Interviewer: The target is an archaeal nucleotidyltransferase domain-containing protein, possibly just one domain of it: MGEEERIDAILIWGSYAKREESARSDVDICIVAPGVDPYLLYKRTLKVGGLDGRLDIKIFELLPLYLKMEVIRDHEIIYARDRLRLYEYFYFFRKLWADQKRRQRL

The starting binder is a nanobody, numbered sequentially along its chain: DVQLQESGGGLVQAGGSLRLSCAASGSFDNFLIVGWWRQAPGKEREFVARIDILDDIELADSVKGRFTISIDSAENTLALQMNRLKPEDTAVYYCFAIDARVYWGQGTQVTVSS

A model of the two together, with the target as the first chain:
Amino acid sequence: MGEEERIDAILIWGSYAKREESARSDVDICIVAPGVDPYLLYKRTLKVGGLDGRLDIKIFELLPLYLKMEVIRDHEIIYARDRLRLYEYFYFFRKLWADQKRRQRL
Amino acid sequence: DVQLQESGGGLVQAGGSLRLSCAASGSFDNFLIVGWWRQAPGKEREFVARIDILDDIELADSVKGRFTISIDSAENTLALQMNRLKPEDTAVYYCFAIDARVYWGQGTQVTVSS
Repeated sequence: MGEEERIDAILIWGSYAKREESARSDVDICIVAPGVDPYLLYKRTLKVGGLDGRLDIKIFELLPLYLKMEVIRDHEIIYARDRLRLYEYFYFFRKLWADQKRRQRL
Repeated sequence: DVQLQESGGGLVQAGGSLRLSCAASGSFDNFLIVGWWRQAPGKEREFVARIDILDDIELADSVKGRFTISIDSAENTLALQMNRLKPEDTAVYYCFAIDARVYWGQGTQVTVSS
């Protein structure tokens, strides 16, 4: 998982994931693709126009850890190649986060 | 709002071929993933094939070697070429596309007789 040059998951997150109706704010999308050049993927996503351009597309691998954790904590899965492997990948970042928080307590 | 419309379904004898097409109100290049699902009577929906925005293609194991998925950019259609059809392929076939939402068409019936 994550070694092939393909999309592993597409997630909705942020304010839109928490609501079911009319906020009309941008829809936050996060693409998980660890085996892909994130620069190439980002450039390809510029063509995506859904919801009249109200999409905000993030690439998970480019996010700083605190934003990765926000995605991990609260998202909806639109698409996942393998949910178990996705959650194993997320678990790695949860461990990193726990280590970072421990060091910051000093 | 994105609209998807399938066509090309019908009745075909086992061993035959059929080509499904899906037209979209927007360009297929504007989606993260496009593809095909199917649902046979009394069964759950089954993934058939997809192309992602990186041009990566995945086919279900049950159709590998028999089905081909492609996008015709000139006509802006998503195609599913189905060869060596089996009675088990009998289902309603749905085109789908994904951006922030999942869009599906109305479906087209494919029936494969013995």

Designer: The structures and binding effects are all predictions, not measurements, and may be mistaken.

Interviewer: The first design changes L to F at position 54, in the binder's CDR2, where the leucine rests against the target's R6, V36 and L41. In what direction, if any, would that move binding?

Designer: Sharply downward, by prediction. The binder no longer has a reliable placement on the target. A rigid aromatic ring is probably too bulky for the space the leucine fills.

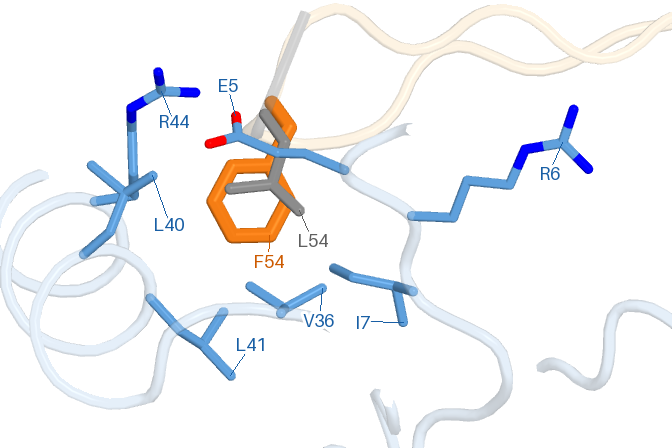
L to F at position 54, with the old side chain gray, the new one orange, and target residues, including R6, V36 and L41, blue. Here and below, any dashes link polar atoms that lie close in one sampled model; the text counts only contacts that most of the models share.

Interviewer: In CDR3, R101 hydrogen-bonds to the target's Y16. What is the verdict on R to G at position 101?

Designer: Predicted to be detrimental. Glycine makes no lasting contact, and the binder's neighboring A100 comes away from target I29. Losing the side chain may both remove an interaction and loosen the loop.

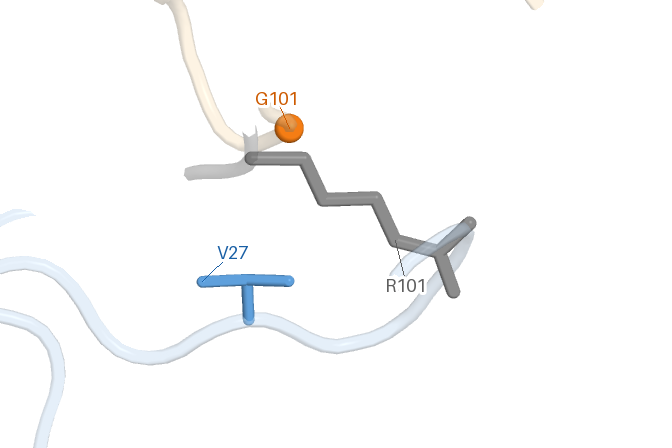
R to G at position 101 near target V27, with the old binder laid onto the new pose.

Interviewer: N30, in CDR1, only grazes the target's K47, V48 and G49. Can you tell me whether N to D at position 30 damages the interface?

Designer: Yes, binding is expected to suffer badly, and no convincing bound arrangement emerges. The two residues are nearly the same size, so the charge may be responsible, perhaps sitting poorly near the target's backbone carbonyls despite the nearby lysine.

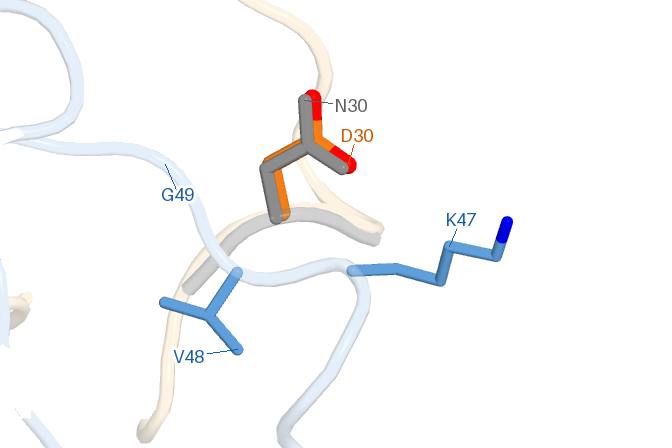
N to D at position 30, beside target K47, V48 and G49.

Interviewer: CDR3's D99 lightly brushes target I10, I29, V48, G50, L55 and I78. Does D to F at position 99 enhance affinity over the parent, still the starting design?

Designer: No, predicted affinity is comparable, so the substitution is dropped. The ring lies against target V48, G49, G50, L51 and L55. Binder N30 gains a hydrogen bond to the backbone of target G49, while binder A100 loses target I29. The contacts don't explain why the extra packing brings no gain.

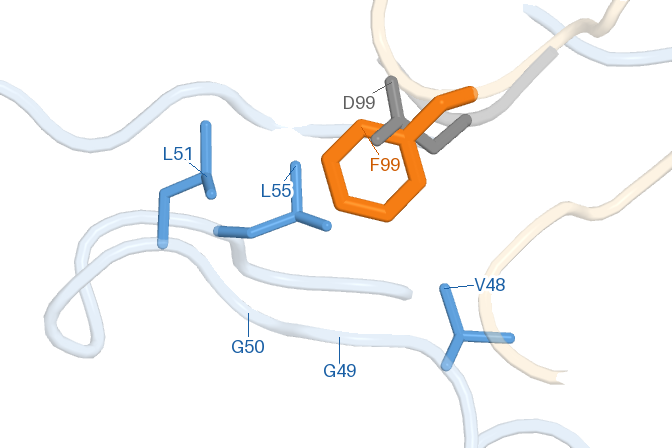
D to F at position 99, with target V48 through L51 and L55.

Interviewer: Back to binder L54, against target R6, V36 and L41. Which way, if any, would L to I at position 54 move binding?

Designer: It stays about level in the prediction, and the parent stands. Isoleucine keeps V36 and L41 but gives up R6, suggesting that a similar aliphatic side chain serves this hydrophobic patch about equally well.

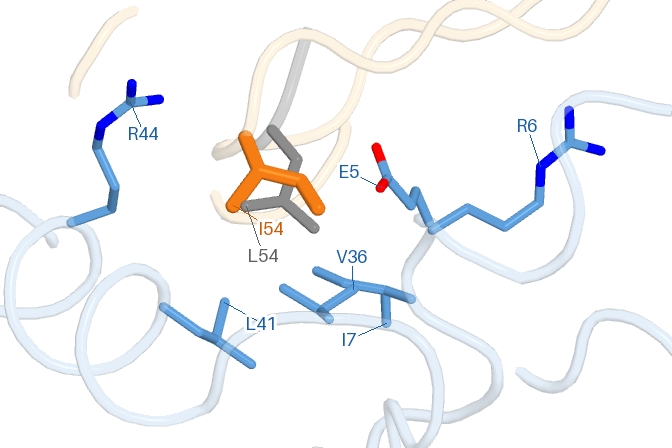
L to I at position 54, near target R6, V36 and L41.

Interviewer: L32, in CDR1, nestles against the target's I10, I31 and V48. Your verdict on L to G at position 32?

Designer: Strongly detrimental, as modelled, with no dependable docking. The leucine probably anchors the loop on the target's hydrophobic strand residues, and glycine would leave a gap while making the backbone more flexible.

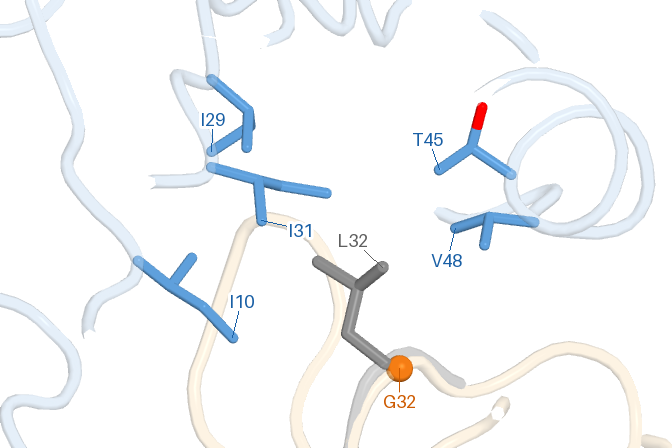
L to G at position 32 near target I10, I31 and V48, with the variant laid onto the parent's pose.

Interviewer: Would L to M at position 54 damage the interface, given the leucine's contacts with target R6, V36 and L41?

Designer: No, binding is predicted to benefit, and this design becomes the parent. Methionine keeps V36 and L41, leaves R6, and reaches L40 and R44 on the target's helix. Its slim, flexible chain plausibly follows a surface that isoleucine covers only partly and phenylalanine cannot fit.

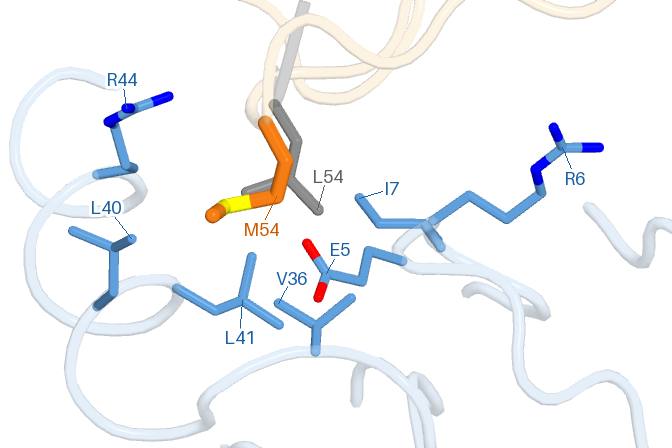
L to M at position 54, with target V36, L40, L41 and R44.

Interviewer: I33, in CDR1, sits against the target's strand residues I10 and Y79. Does I to W at position 33 show enhanced affinity over the new parent?

Designer: No, predicted affinity is greatly diminished, and the binder cannot be placed with confidence. Tryptophan is hydrophobic too, but likely far too large for this spot.

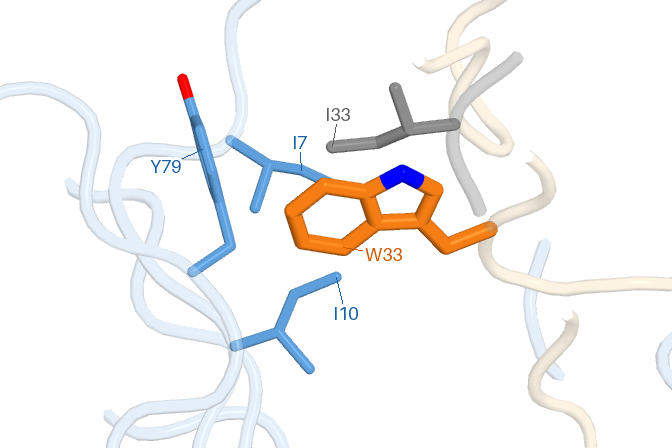
I to W at position 33, with target I7, I10 and Y79.

Interviewer: CDR3's I98 also leans on target Y79. Where would I to T at position 98 take binding?

Designer: Downward, the prediction says. Threonine only skims target I78. The binder's L32 loses target I31, and its D52 loses both packing and a hydrogen bond with target I7. Binder M54 picks up I7 and binder D56 forms a salt bridge with target R81, apparently without compensating. A smaller, more polar residue here seems to unsettle the other loops.

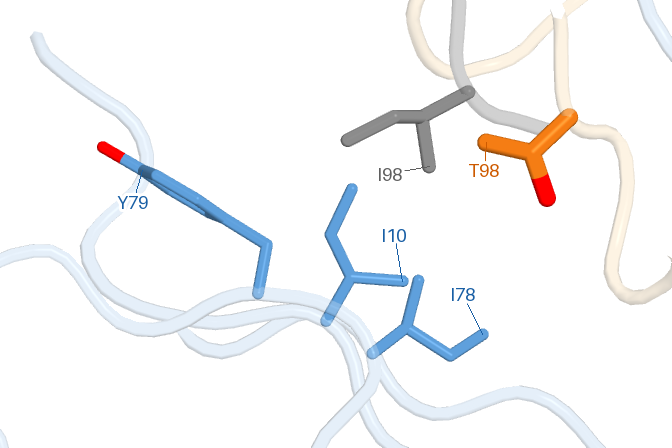
I to T at position 98, with target I10, I78 and Y79.

Interviewer: In the parent's CDR2, D52 touches target I7 and hydrogen-bonds to its backbone. The verdict on D to Q at position 52?

Designer: Highly detrimental in the prediction, which yields no trustworthy complex. A backbone hydrogen bond demands precise geometry, and the longer, neutral glutamine probably cannot reproduce it.

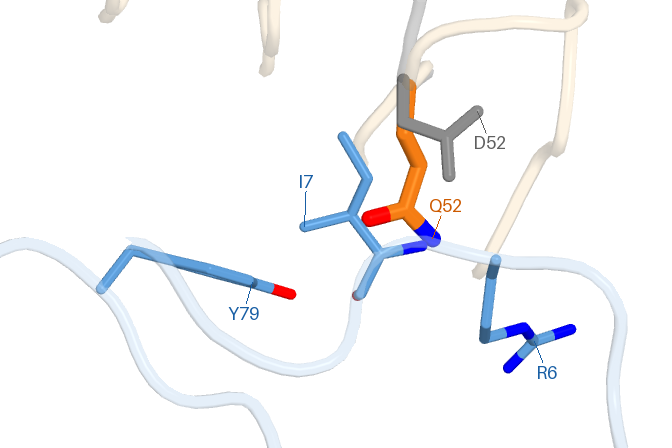
D to Q at position 52 near target R6, I7 and Y79, with the variant laid onto the parent's pose.

Interviewer: F28, in CDR1, has no consistent contact with the target. Does F to L at position 28 harm the interface?

Designer: No, binding is expected to hold, and the parent is unchanged. Leucine doesn't engage the target either, which is presumably why the swap matters little.

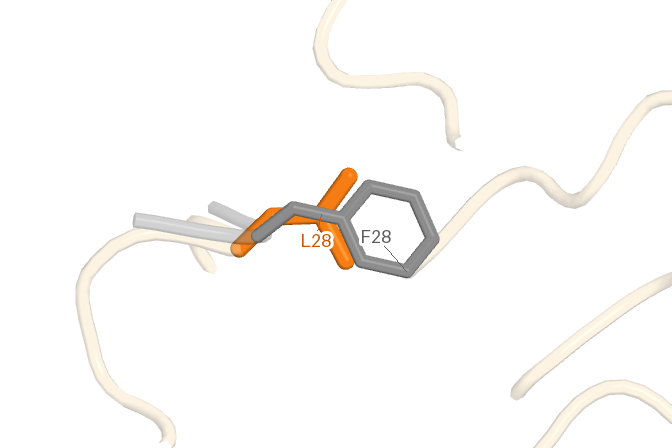
F to L at position 28, with no target residue close enough to be drawn.

Interviewer: Its neighbor D29 just brushes target K47. Does D to I at position 29 improve affinity over the parent?

Designer: No, computed affinity is comparable, so aspartate stays. Isoleucine finds no stable partner, and the glancing contact with the lysine seems to contribute little.

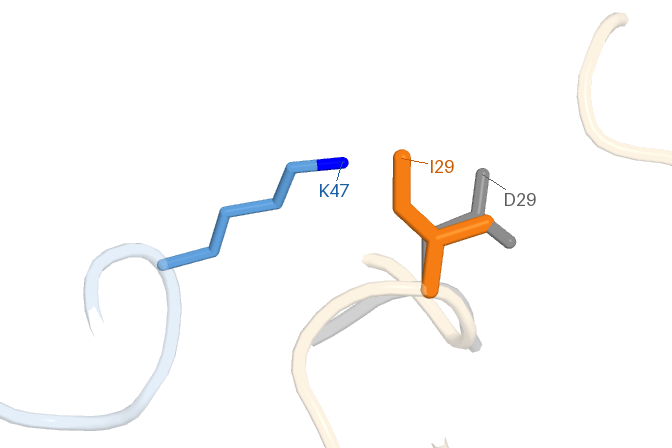
D to I at position 29, beside target K47.

Interviewer: CDR2's R50 lies against target Y79 and hydrogen-bonds to it. In what direction would R to Y at position 50 move binding?

Designer: Steeply downward, as modelled. Tyrosine keeps both interactions and adds a hydrogen bond to target R81. However, binder D52 loses its bond to the backbone of target I7, and binder D56 loses its packing and salt bridge with target R6. Accommodating the ring may pull the rest of CDR2 out of position.

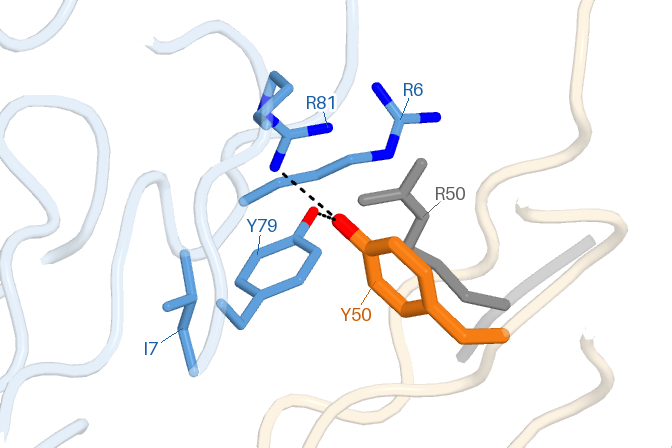
R to Y at position 50, with target R6, I7, Y79 and R81.

Interviewer: Binder N30 still makes only faint contact with target K47, V48 and G49. Verdict on N to S at position 30?

Designer: Beneficial, by prediction, so S30 joins M54 in the parent. Serine hydrogen-bonds to the backbone of target K47. A compact, neutral side chain may fit better at the end of that helix.

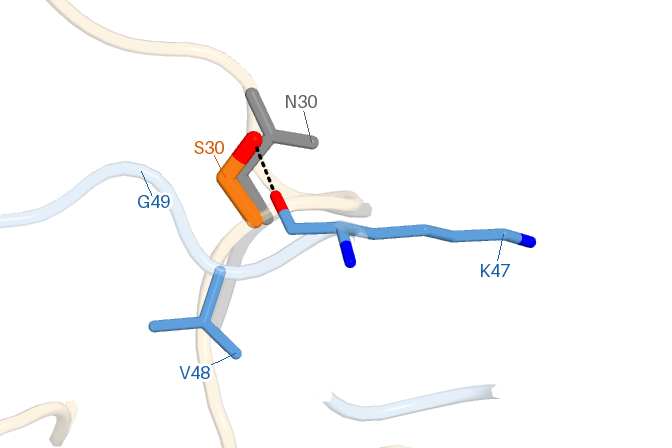
N to S at position 30, beside target K47, V48 and G49.

Interviewer: With that serine bonded to the backbone of target K47, would S to T at position 30 damage the interface?

Designer: No, predicted binding holds, though serine is retained. Threonine merely grazes target K47, V48 and G49, without the hydrogen bond. That bond alone therefore seems not to explain serine's gain; being small and uncharged may matter more.

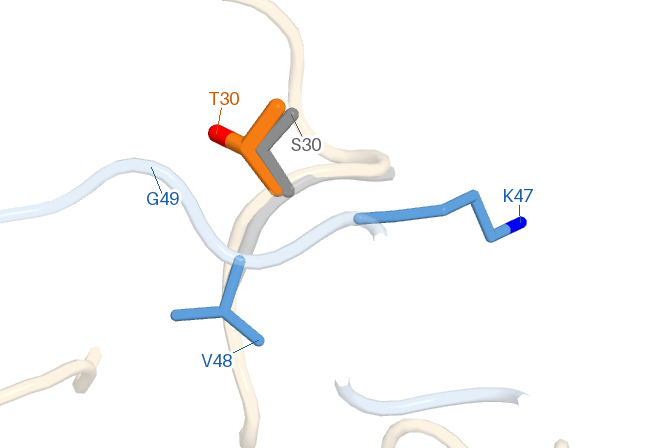
S to T at position 30, beside target K47, V48 and G49.

Interviewer: Returning to binder I98, which rests on target Y79, does I to A at position 98 enhance affinity?

Designer: No, it is predicted to fall greatly. Alanine loses Y79 and scarcely reaches target I78. With threonine costly and the smaller alanine very costly, this position appears to need hydrophobic bulk.

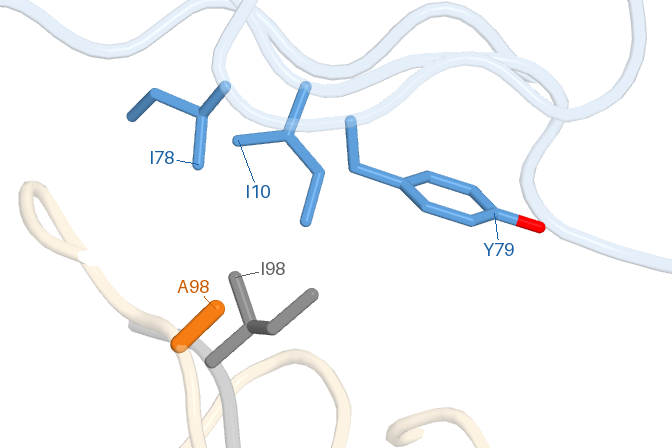
I to A at position 98, with target I10, I78 and Y79.

Interviewer: D56, in CDR2, lies against target R6 and forms a salt bridge with it. Which way would D to Y at position 56 move binding?

Designer: Upward, in the prediction, and Y56 is carried into the parent. Tyrosine presses against the target's loop residues E4 and R6 and hydrogen-bonds to R6, while binder E58 loses a salt bridge to that arginine. A broad ring that can still hydrogen-bond probably outweighs the lost charge pairs, which are often worth little when exposed to water.

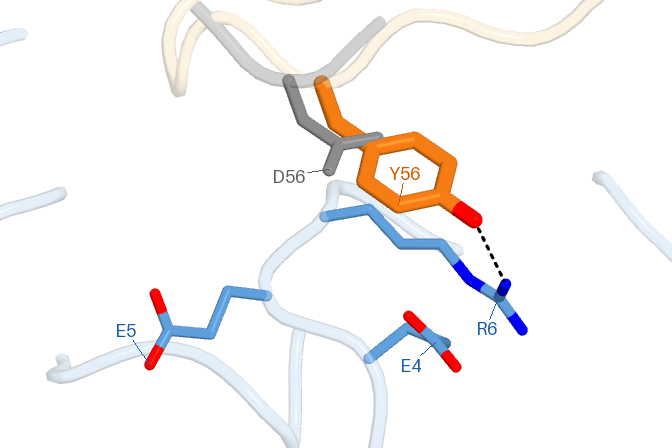
D to Y at position 56, with target E4, E5 and R6.

Interviewer: Binder D52 still sits against target I7, bonded to its backbone. What is the verdict on D to V at position 52?

Designer: Severely detrimental, as computed. Valine touches target I7 and Y79, but its side chain cannot hydrogen-bond, and the binder shifts. Its S30 trades the bond to target K47 for a backbone-to-backbone bond with target G50, its L32 moves from target I31 to I29 and L55, and its R50 loses the bond to target Y79. Together with the glutamine result, this suggests that aspartate holds the interface in register.

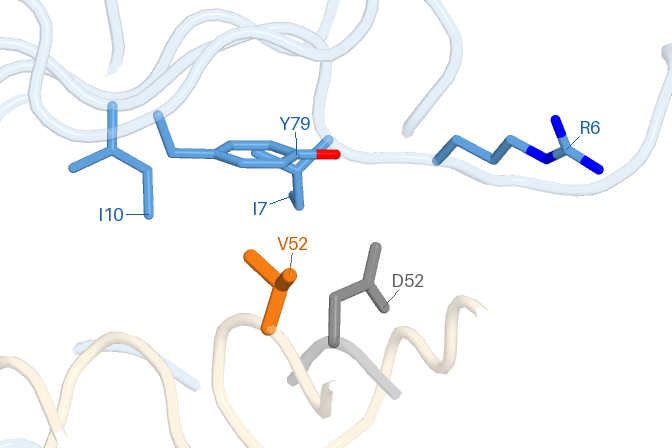
D to V at position 52, with target R6, I7, I10 and Y79.

Interviewer: In the current parent, I33 still meets target I10 and Y79. Does I to W at position 33 damage the interface in this background?

Designer: Yes, binding is expected to suffer heavily, and again no credible bound arrangement appears. The substitutions at binder positions 30 and 56 seem to make no room for tryptophan.

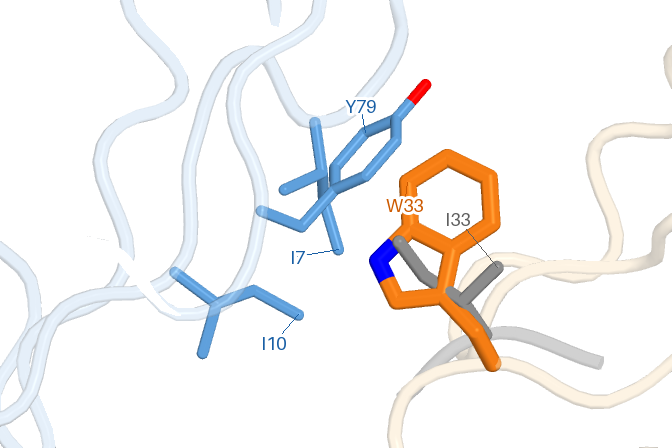
I to W at position 33 in the updated parent, with target I7, I10 and Y79.

Interviewer: Which design comes out best overall?

Designer: The one combining N to S at position 30, L to M at position 54 and D to Y at position 56. It is predicted to bind far better than the start, with a confidently modelled interface. Its sequence is: DVQLQESGGGLVQAGGSLRLSCAASGSFDSFLIVGWWRQAPGKEREFVARIDIMDYIELADSVKGRFTISIDSAENTLALQMNRLKPEDTAVYYCFAIDARVYWGQGTQVTVSS

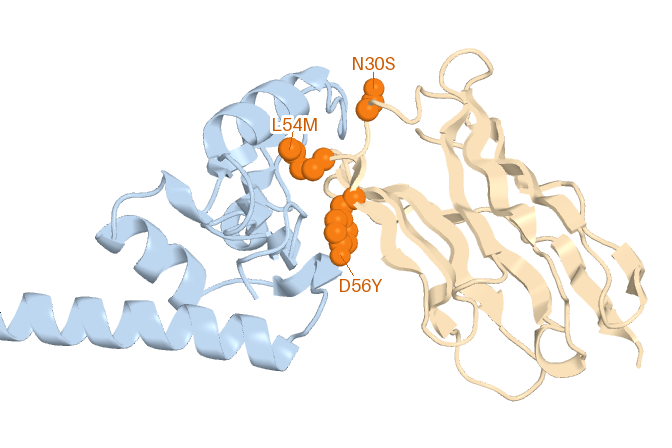
The whole final complex, with the target pale blue, the binder pale orange, and the changed side chains S30, M54 and Y56 as orange spheres.

Interviewer: So what does this target want from a binder?

Designer: The predictions favor a closely fitted aliphatic core: binder L32 against target I7, I10, I31 and V48, binder I33 against target I10 and Y79, and binder I98 against that same tyrosine. They also favor keeping the binder's D52 for its bond to the backbone of target I7, and its R50 on target Y79. Arginine is preferred to glycine at binder position 101, although in the final design it rests on target L51 instead of bonding to Y16.

Around that core, they favor a small, neutral hydroxyl residue at binder position 30, flexible methionine at 54 to reach the target's helix, and tyrosine at 56 against target E4 and R6. Binder I53 and D55 engage target R44, and binder E58 pairs with target R81, but no substitution tests their importance. Binder positions 28, 29 and 99 tolerate the changes tried, without gain.

The predictions argue against large rings at binder positions 33, 50 and 54, trimming the side chains at 32, 98 or 101, a negative charge at 30, and replacing the aspartate at 52.